# Nanobody mutations against a DUF982 protein

The target is a DUF982 domain-containing protein from Hyphomicrobiales.

Target sequence: MDFTPNVWIKDGDFSLREVVSVPDAAEFLEAWPHDRRSPFFYLAENAMQAAINGSIPVEEAREAFETFCTEAGILADEAPKD

Starting nanobody: QVQLQESGGGLVQAGGSLRLSCTTSGRTDGIIVLSWFRQAPGEEREFVGAIRLDNGKTDYADSVKGRFTISRDNAKNTFYLQMNSLKTEDTAVYYCAALDLLTGSFVDYRAYWGQGTQVTVSS

A model of the two together, with the target as the first chain:
């Protein structure tokens, strides 16, 4: 369930982390602070579970994860995505 | 459209309890999560807790965990925030929110917010 393209996120002031798949994104979301779990966190988390269950395509899950990253302010400058 | 209406706010002494209600109406079949936020004057809106509609799992901010409980009554299209052991720092306007998948797609969504209900905790 690999992302195409991968999603790049900020990991500190000068570091990037590459999120490469649905399971990788799910692991990242599981570690996300409870105090910062906005509606967009739940959008992304539910989309990862739906992709794991085979209910939606990986690209739809990727887009939901990217939306969460944008709203959380952690999306890094990589290939543009609307 | 989803409409949300909070109720149950008011004045309560520290150590007391209060139950907030949020009634959902309109097209509700696409809602995937219901949540509570709060905002004190001069502060940013703060997450309080949420319930996932697919499995009923709840999640809470650390500052309220063990004191606040979210529950649902699907027959009434209502979810609740039970607030126990209230502290003066819990004083805020409390908002319910819903995340709705407009067409059942995770790329076509909208967040809806209630108007808020005031909770004031006096010492």
């Amino acid at each position: 369930m690999d992302f195409t393209p991968n999603v790049w996120i900020k990991d500190g002031d000068f570091s990037l982390r590459e999120v490469v798949s649905v399971p990788d994104a799910a692991e990242f979301l599981e570690a996300w602070p409870h105090d910062r779990r906005s509606p967009f966190f739940y959008l992304a988390e539910n989309a990862m579970q739906a992709a794991i269950n085979g209910s939606i395509p990986v690209e739809e899950a990727r887009e939901a994860f990217e939306t969460f990253c944008t709203e959380a302010g952690i999306l890094a400058d990589e290939a543009p995505k609307d | 459209q989803v409409q949300l209406q909070e109720s149950g706010g008011g004045l309560v002494q520290a150590g007391g309890s209060l139950r907030l209600s949020c009634t959902t109406s309109g097209r509700t079949d696409g809602i995937i999560v219901l949540s509570w936020f709060r905002q004190a004057p001069g502060e940013e809106r703060e997450f309080v807790g949420a319930i996932r509609l697919d499995n009923g799992k709840t999640d809470y901010a650390d500052s309220v965990k063990g004191r606040f409980t979210i529950s649902r009554d699907n027959a009434k299209n209502t979810f609740y925030l039970q607030m126990n052991s209230l502290k003066t720092e819990d004083t805020a306007v409390y908002y319910c929110a819903a995340l709705d998948l407009l067409t059942g797609s995770f790329v076509d969504y909208r967040a809806y917010w209630g108007q808020g209900t005031q909770v004031t905790v006096s010492s």

All structures and binding changes here are computed predictions, not laboratory measurements.

## CDR2 and CDR3 along the target's helices

Problem 1. Is the A50R variant predicted to bind better than the starting nanobody, our first reference?

Solution. No, it is predicted to be worse. Binder A50 in CDR2 rests against target Y42, and with arginine there the binder cannot be placed reliably. A long, charged side chain probably crowds a space suited to a methyl group.

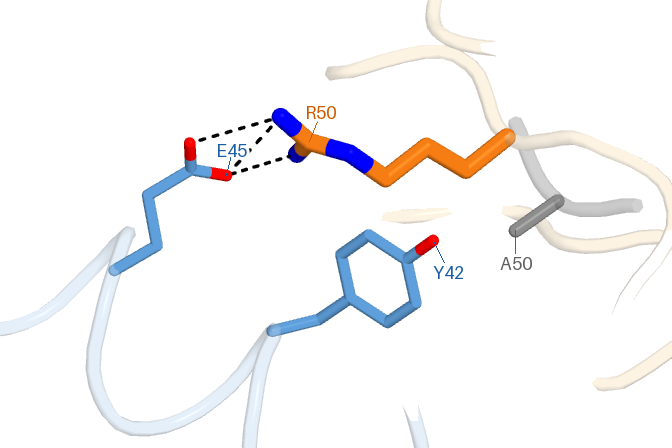
A50R near target Y42 and E45, with the old side chain gray, the new one orange and target residues blue. The close-ups each come from a single predicted structure, whose polar contacts are dashed; the discussion ignores those that don't recur across predictions.

Problem 2. Does S105H make a better binder than the reference?

Solution. No, it makes a poorer one in the prediction. Binder S105 in CDR3 hydrogen-bonds to target E60, whereas the histidine variant has no dependable pose. The ring may be unable to reproduce the geometry of serine's bond.

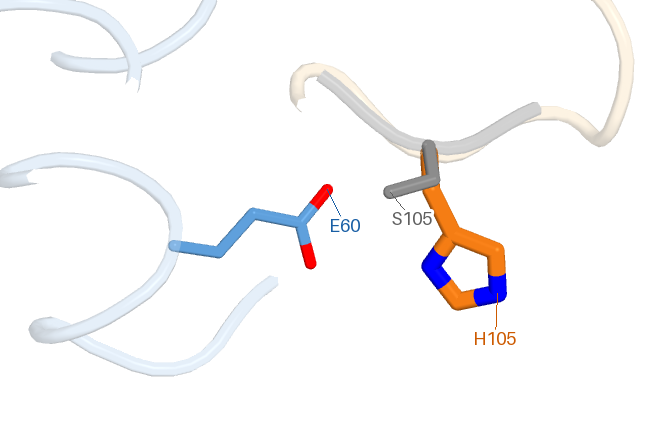
S105H beside target E60.

Problem 3. Would L101W+F106W+V107R bind better or worse than the reference?

Solution. Worse, as modelled. Binder F106 nestles among target L43, N46, A47, A50, I56 and E60, while binder V107 meets target E63 and binder L101 grazes target L43. The variant's placement is uncertain. Larger side chains may overfill this CDR3 surface, but no single mutation can be blamed.

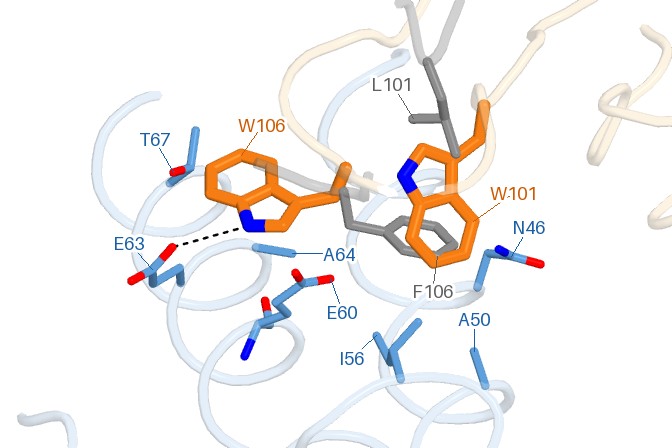
F106W and L101W with target residues including N46, A50, I56 and E60.

Problem 4. Does A50H+D59R+L99Y leave affinity intact?

Solution. No, predicted affinity drops. Binder D59 hydrogen-bonds to target H34 and Y42 and forms a salt bridge with target R37, which an arginine could repel. The other mutations add bulk where binder A50 meets target Y42 and binder L99 meets target P39 and L43. No convincing complex emerges to separate these possibilities.

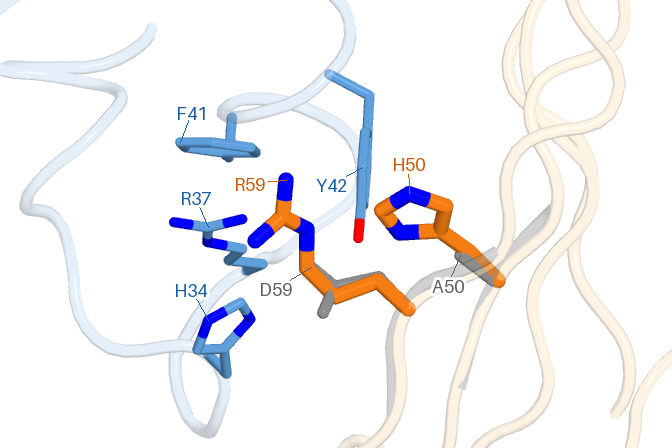
D59R and A50H, laid onto the reference pose, with target H34, R37, F41 and Y42.

Problem 5. Is A111L likely to strengthen binding?

Solution. Yes, and the predicted gain is large. Binder A111 in CDR3 has no steady partner, but leucine reaches target P39 and F40. Covering these nonpolar rings probably explains the gain, even though binder R52 loses its packing against target E45. This variant becomes the reference.

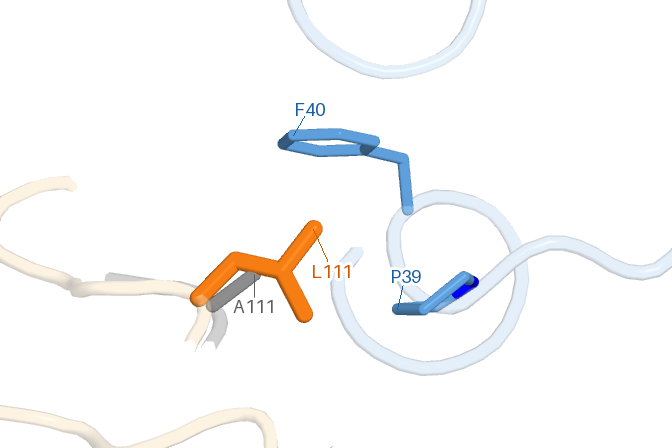
A111L beside target P39 and F40.

Problem 6. Is D59V+S105I+F106M predicted to be the better binder?

Solution. No, it is predicted to be far worse. Valine cannot keep binder D59's polar bonds to target H34, R37 and Y42, and isoleucine lacks the hydroxyl that binder S105 offers target E60. Methionine also replaces the broad ring of binder F106. Any of these losses could matter, and the variant finds no reliable pose.

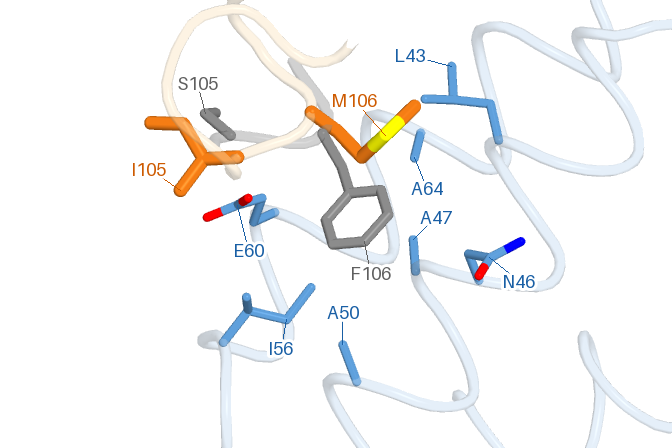
F106M and S105I, laid onto the reference pose, near target L43, N46, I56 and E60.

Problem 7. Does the D59R+S105Y+F106A version outperform the reference?

Solution. No, it is a much poorer binder in the prediction. It reverses the charge facing target R37, puts a bulky ring by target E60 and removes the phenyl group lying between target L43 and I56. The binder is no longer placed with confidence, so each mutation's share is unknown.

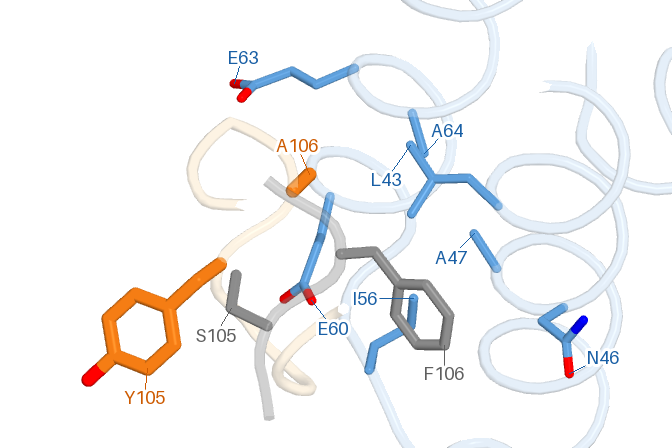
F106A and S105Y, laid onto the reference pose, near target L43, I56, E60 and E63.

Problem 8. Would V33L+S105R+V107T bind more or less tightly than the reference?

Solution. Less tightly, as computed. Binder L33 in CDR1 keeps target Y42 and adds P39, binder R105 trades a hydrogen bond for a salt bridge to target E60, and binder T107 touches target E60 as well as E63. Elsewhere, binder F47, L99 and L111 lose target D35, P39 and F40, respectively. The local gains may come at the expense of the overall fit.

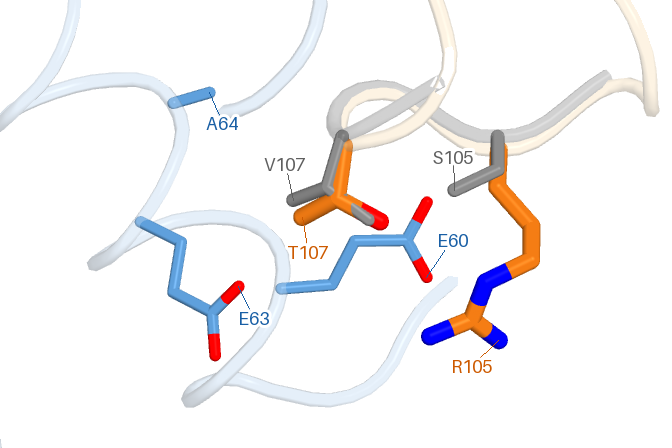
V107T and S105R with target E60, E63 and A64.

## Around target Y42, E45 and N46

Problem 9. Does R52N+D100A+Y109P leave affinity unchanged?

Solution. No, predicted affinity increases. Binder N52 stays against target Y42 and exchanges the salt bridge with target E45 for a hydrogen bond to target N46. Binder P109 keeps target F40 and L43 but gives up T67, and binder position 100 has no steady contact before or after. Binder L99 gains target F40, while binder I32 loses target N46. This mixed exchange singles out no cause. All three mutations enter the reference.

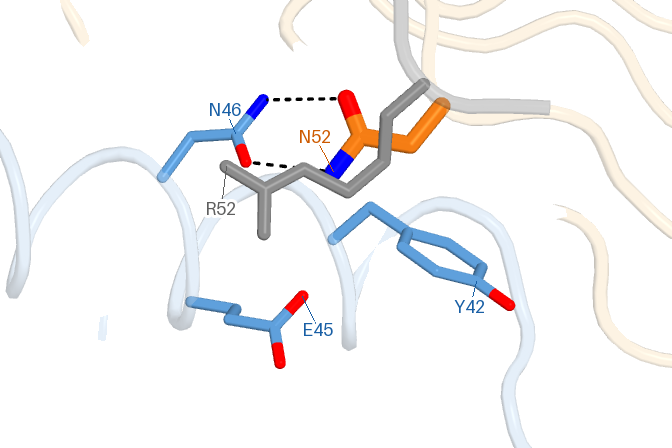
R52N with target Y42, E45 and N46.

Problem 10. Is D54E+D59I+L111V likely to tighten binding?

Solution. No, it is expected to weaken binding greatly. Binder D54 hydrogen-bonds to target N46, and the longer glutamate may fit differently. Isoleucine cannot make binder D59's polar bonds, and valine may fall short of target P39 and F40. These remain inferences, since the variant has no trustworthy pose.

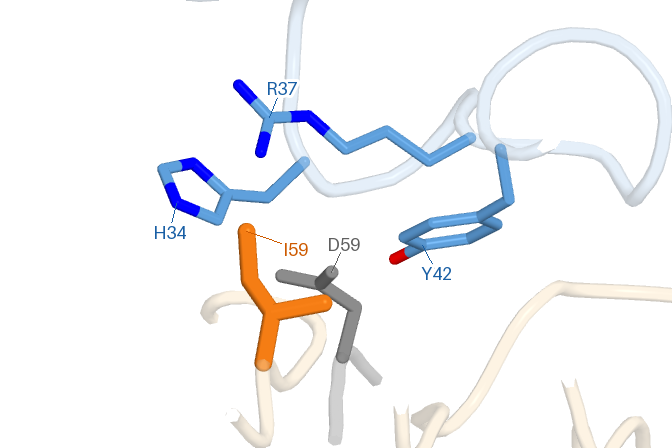
D59I with target H34, R37 and Y42.

Problem 11. Is N52R+D54V+P109Q predicted to improve on the reference?

Solution. Yes, it is predicted to be better. Binder R52 regains its salt bridge to target E45, although it lies near the like-charged target R37. Binder positions 52 and 54 both lose hydrogen bonds to target N46, which the valine only brushes and binder I32 now touches again. Binder Q109 keeps target L43 but not F40, and binder D59 loses its bond to target H34 and its packing against target Y42. The salt bridge may help, but this step does not isolate it. The variant becomes the reference.

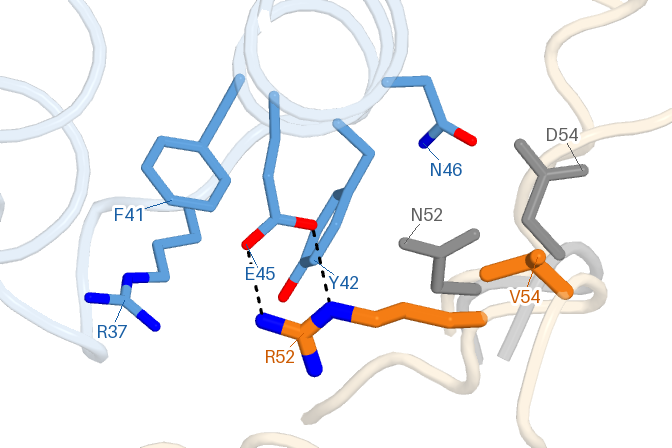
N52R and D54V near target R37, Y42, E45 and N46.

## Target P39 and the adjoining helical face

Problem 12. Is the L99I version a better binder than the reference?

Solution. No, they are predicted to be on par. Either side chain at this CDR3 position lies against target P39, F40 and L43, so the patch seems to tolerate different branching at the same size. The reference keeps leucine.

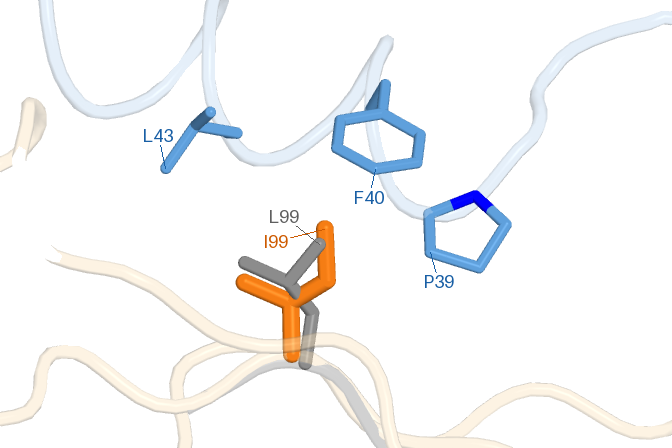
L99I with target P39, F40 and L43.

Problem 13. Would R52Q+L101Y+G104L bind better or worse?

Solution. Far worse, by prediction. Glutamine removes the charge that pairs with target E45. Binder L101 and G104 only skim target L43 and E60, respectively, but enlarging them could reshape CDR3, especially as glycine allows unusual backbone angles. No clear binding mode emerges to test this idea.

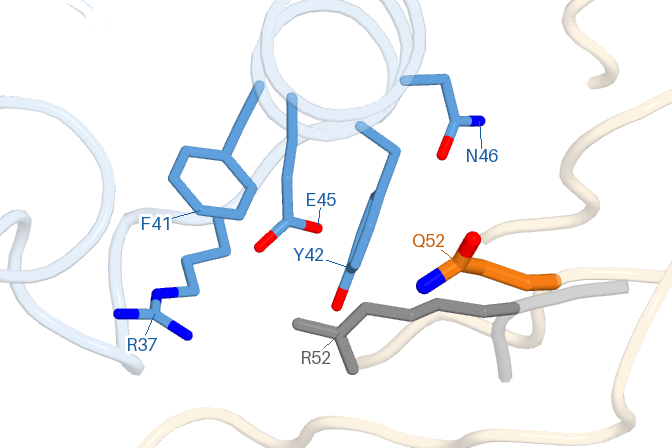
R52Q near target R37, Y42, E45 and N46.

Problem 14. Does S35F preserve affinity?

Solution. No, computed affinity falls sharply. Binder S35 in CDR1 hardly reaches target P39, whereas phenylalanine presses on target P39 and Y42. Binder D59 gains packing against target Y42, but binder V33 loses target P39 and binder F47 loses target D35 and R37. The ring may act as a wedge that lifts its neighbours away.

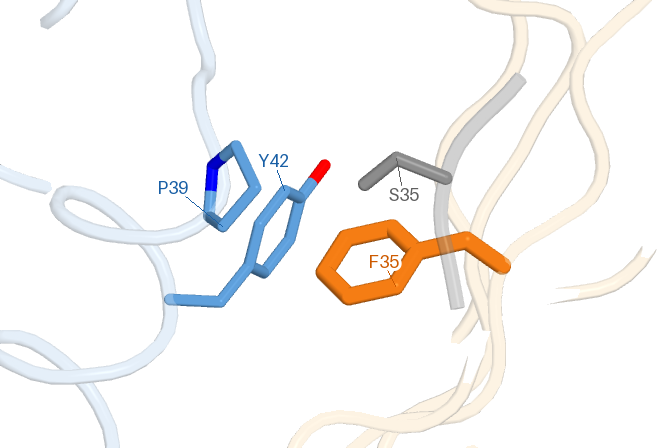
S35F beside target P39 and Y42.

Problem 15. Is R52N+L99I+R110Q likely to strengthen binding?

Solution. No, the predicted effect is neutral. Binder N52 replaces packing on target Y42 and the salt bridge with hydrogen bonds to target E45 and N46. Binder I99 keeps leucine's partners, and binder position 110 still has no steady contact. Binder V54 gains target N46 as binder I32 loses it, and binder D59 regains target H34. These exchanges may balance out, and the reference stays.

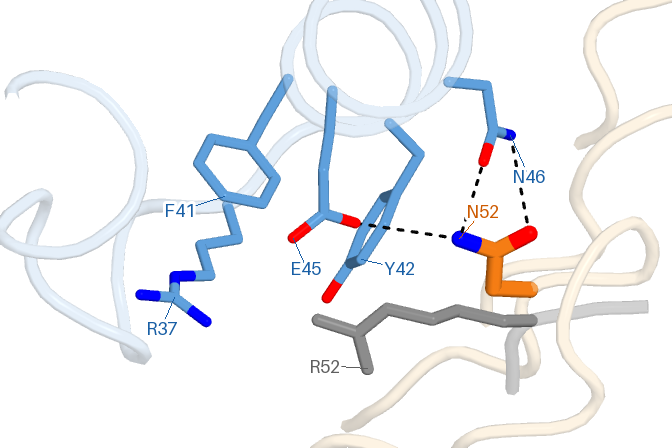
R52N near target R37, Y42, E45 and N46.

Problem 16. Is G104A+S105R+F106S predicted to be the better binder?

Solution. No, it is predicted to be far worse. This CDR3 stretch faces target E60, and the variant cannot be positioned with confidence. Binder R105 still allows a defined complex in step 8, so suspicion falls on losing binder F106's extensive packing, though the other mutations may contribute.

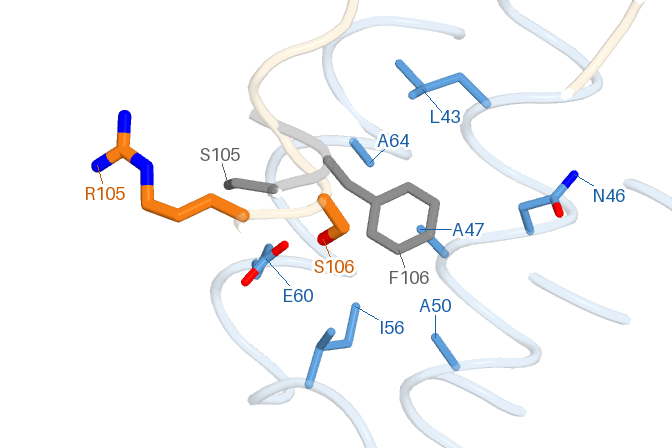
F106S and S105R, laid onto the reference pose, near target L43, N46, I56 and E60.

Problem 17. Does R52W+L99F+Q109V make a better binder than the reference?

Solution. No, a much poorer one is predicted. Tryptophan cannot form binder R52's salt bridge to target E45, and phenylalanine may crowd target P39, F40 and L43. Valine shortens binder Q109, which also touches target L43. With no reliable pose, the cause stays unresolved.

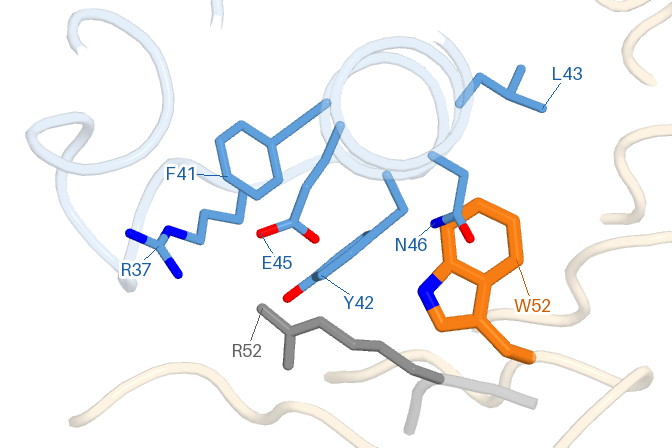
R52W near target R37, Y42, L43 and E45.

Problem 18. Would R52Q alone bind better or worse than the reference?

Solution. Worse, as modelled. Binder Q52 still lies against target Y42, but a neutral hydrogen bond replaces the salt bridge to target E45. Binder D59 gains a bond to target H34, while binder I32 loses target N46. Losing the charge pair probably costs something, and glutamine lacks the bond to target N46 that may compensate in the asparagine variants. The reference stays.

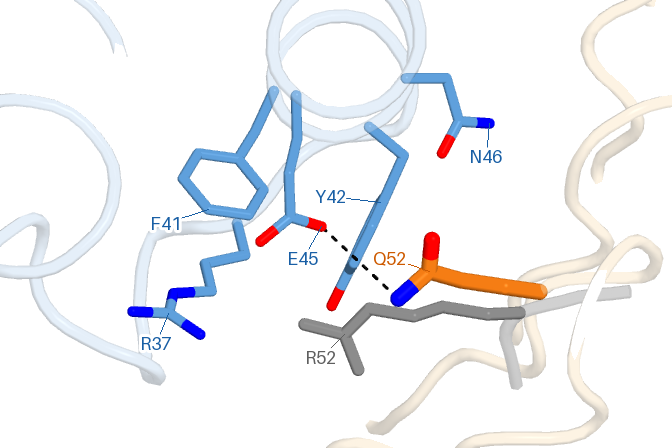
R52Q with target R37, F41, Y42, E45 and N46.

## The whole interface

The best design is the reference from step 11, which is predicted to bind far better than the start and has a confidently modelled interface. It carries D54V+D100A+Y109Q+A111L relative to the starting nanobody.

Final sequence: QVQLQESGGGLVQAGGSLRLSCTTSGRTDGIIVLSWFRQAPGEEREFVGAIRLVNGKTDYADSVKGRFTISRDNAKNTFYLQMNSLKTEDTAVYYCAALALLTGSFVDQRLYWGQGTQVTVSS

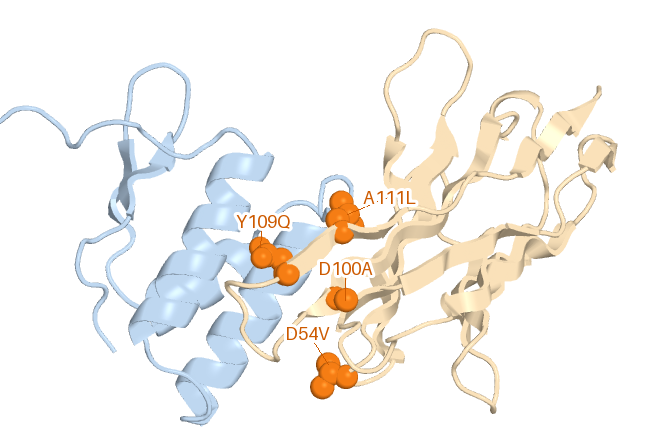
The final complex, with the target pale blue, the binder pale orange and side chains that differ from the start as orange spheres.

The predictions favor medium-sized aliphatic side chains over target P39, F40 and L43. Leucine at binder position 111 gives the only gain traced to a single mutation, and either leucine or isoleucine suits position 99. They also favor keeping binder F106 against the target's helices, with binder S105 bonded to target E60, although F106 is only ever changed alongside other residues.

Around target Y42, the favored binder has a small residue at position 50 and an aspartate at 59 to pair with target R37, the latter also judged from combined mutations. Binder position 52 suits arginine, which pairs with target E45, or, in the combinations tried, asparagine, which bonds to target N46.

The predictions argue against bulk at binder positions 35 and 50, histidine at 105, glutamine at 52, and combinations that replace binder D59 or F106. Extra contacts are a poor guide when they displace existing ones, so judge each mutation by the fit of the whole interface.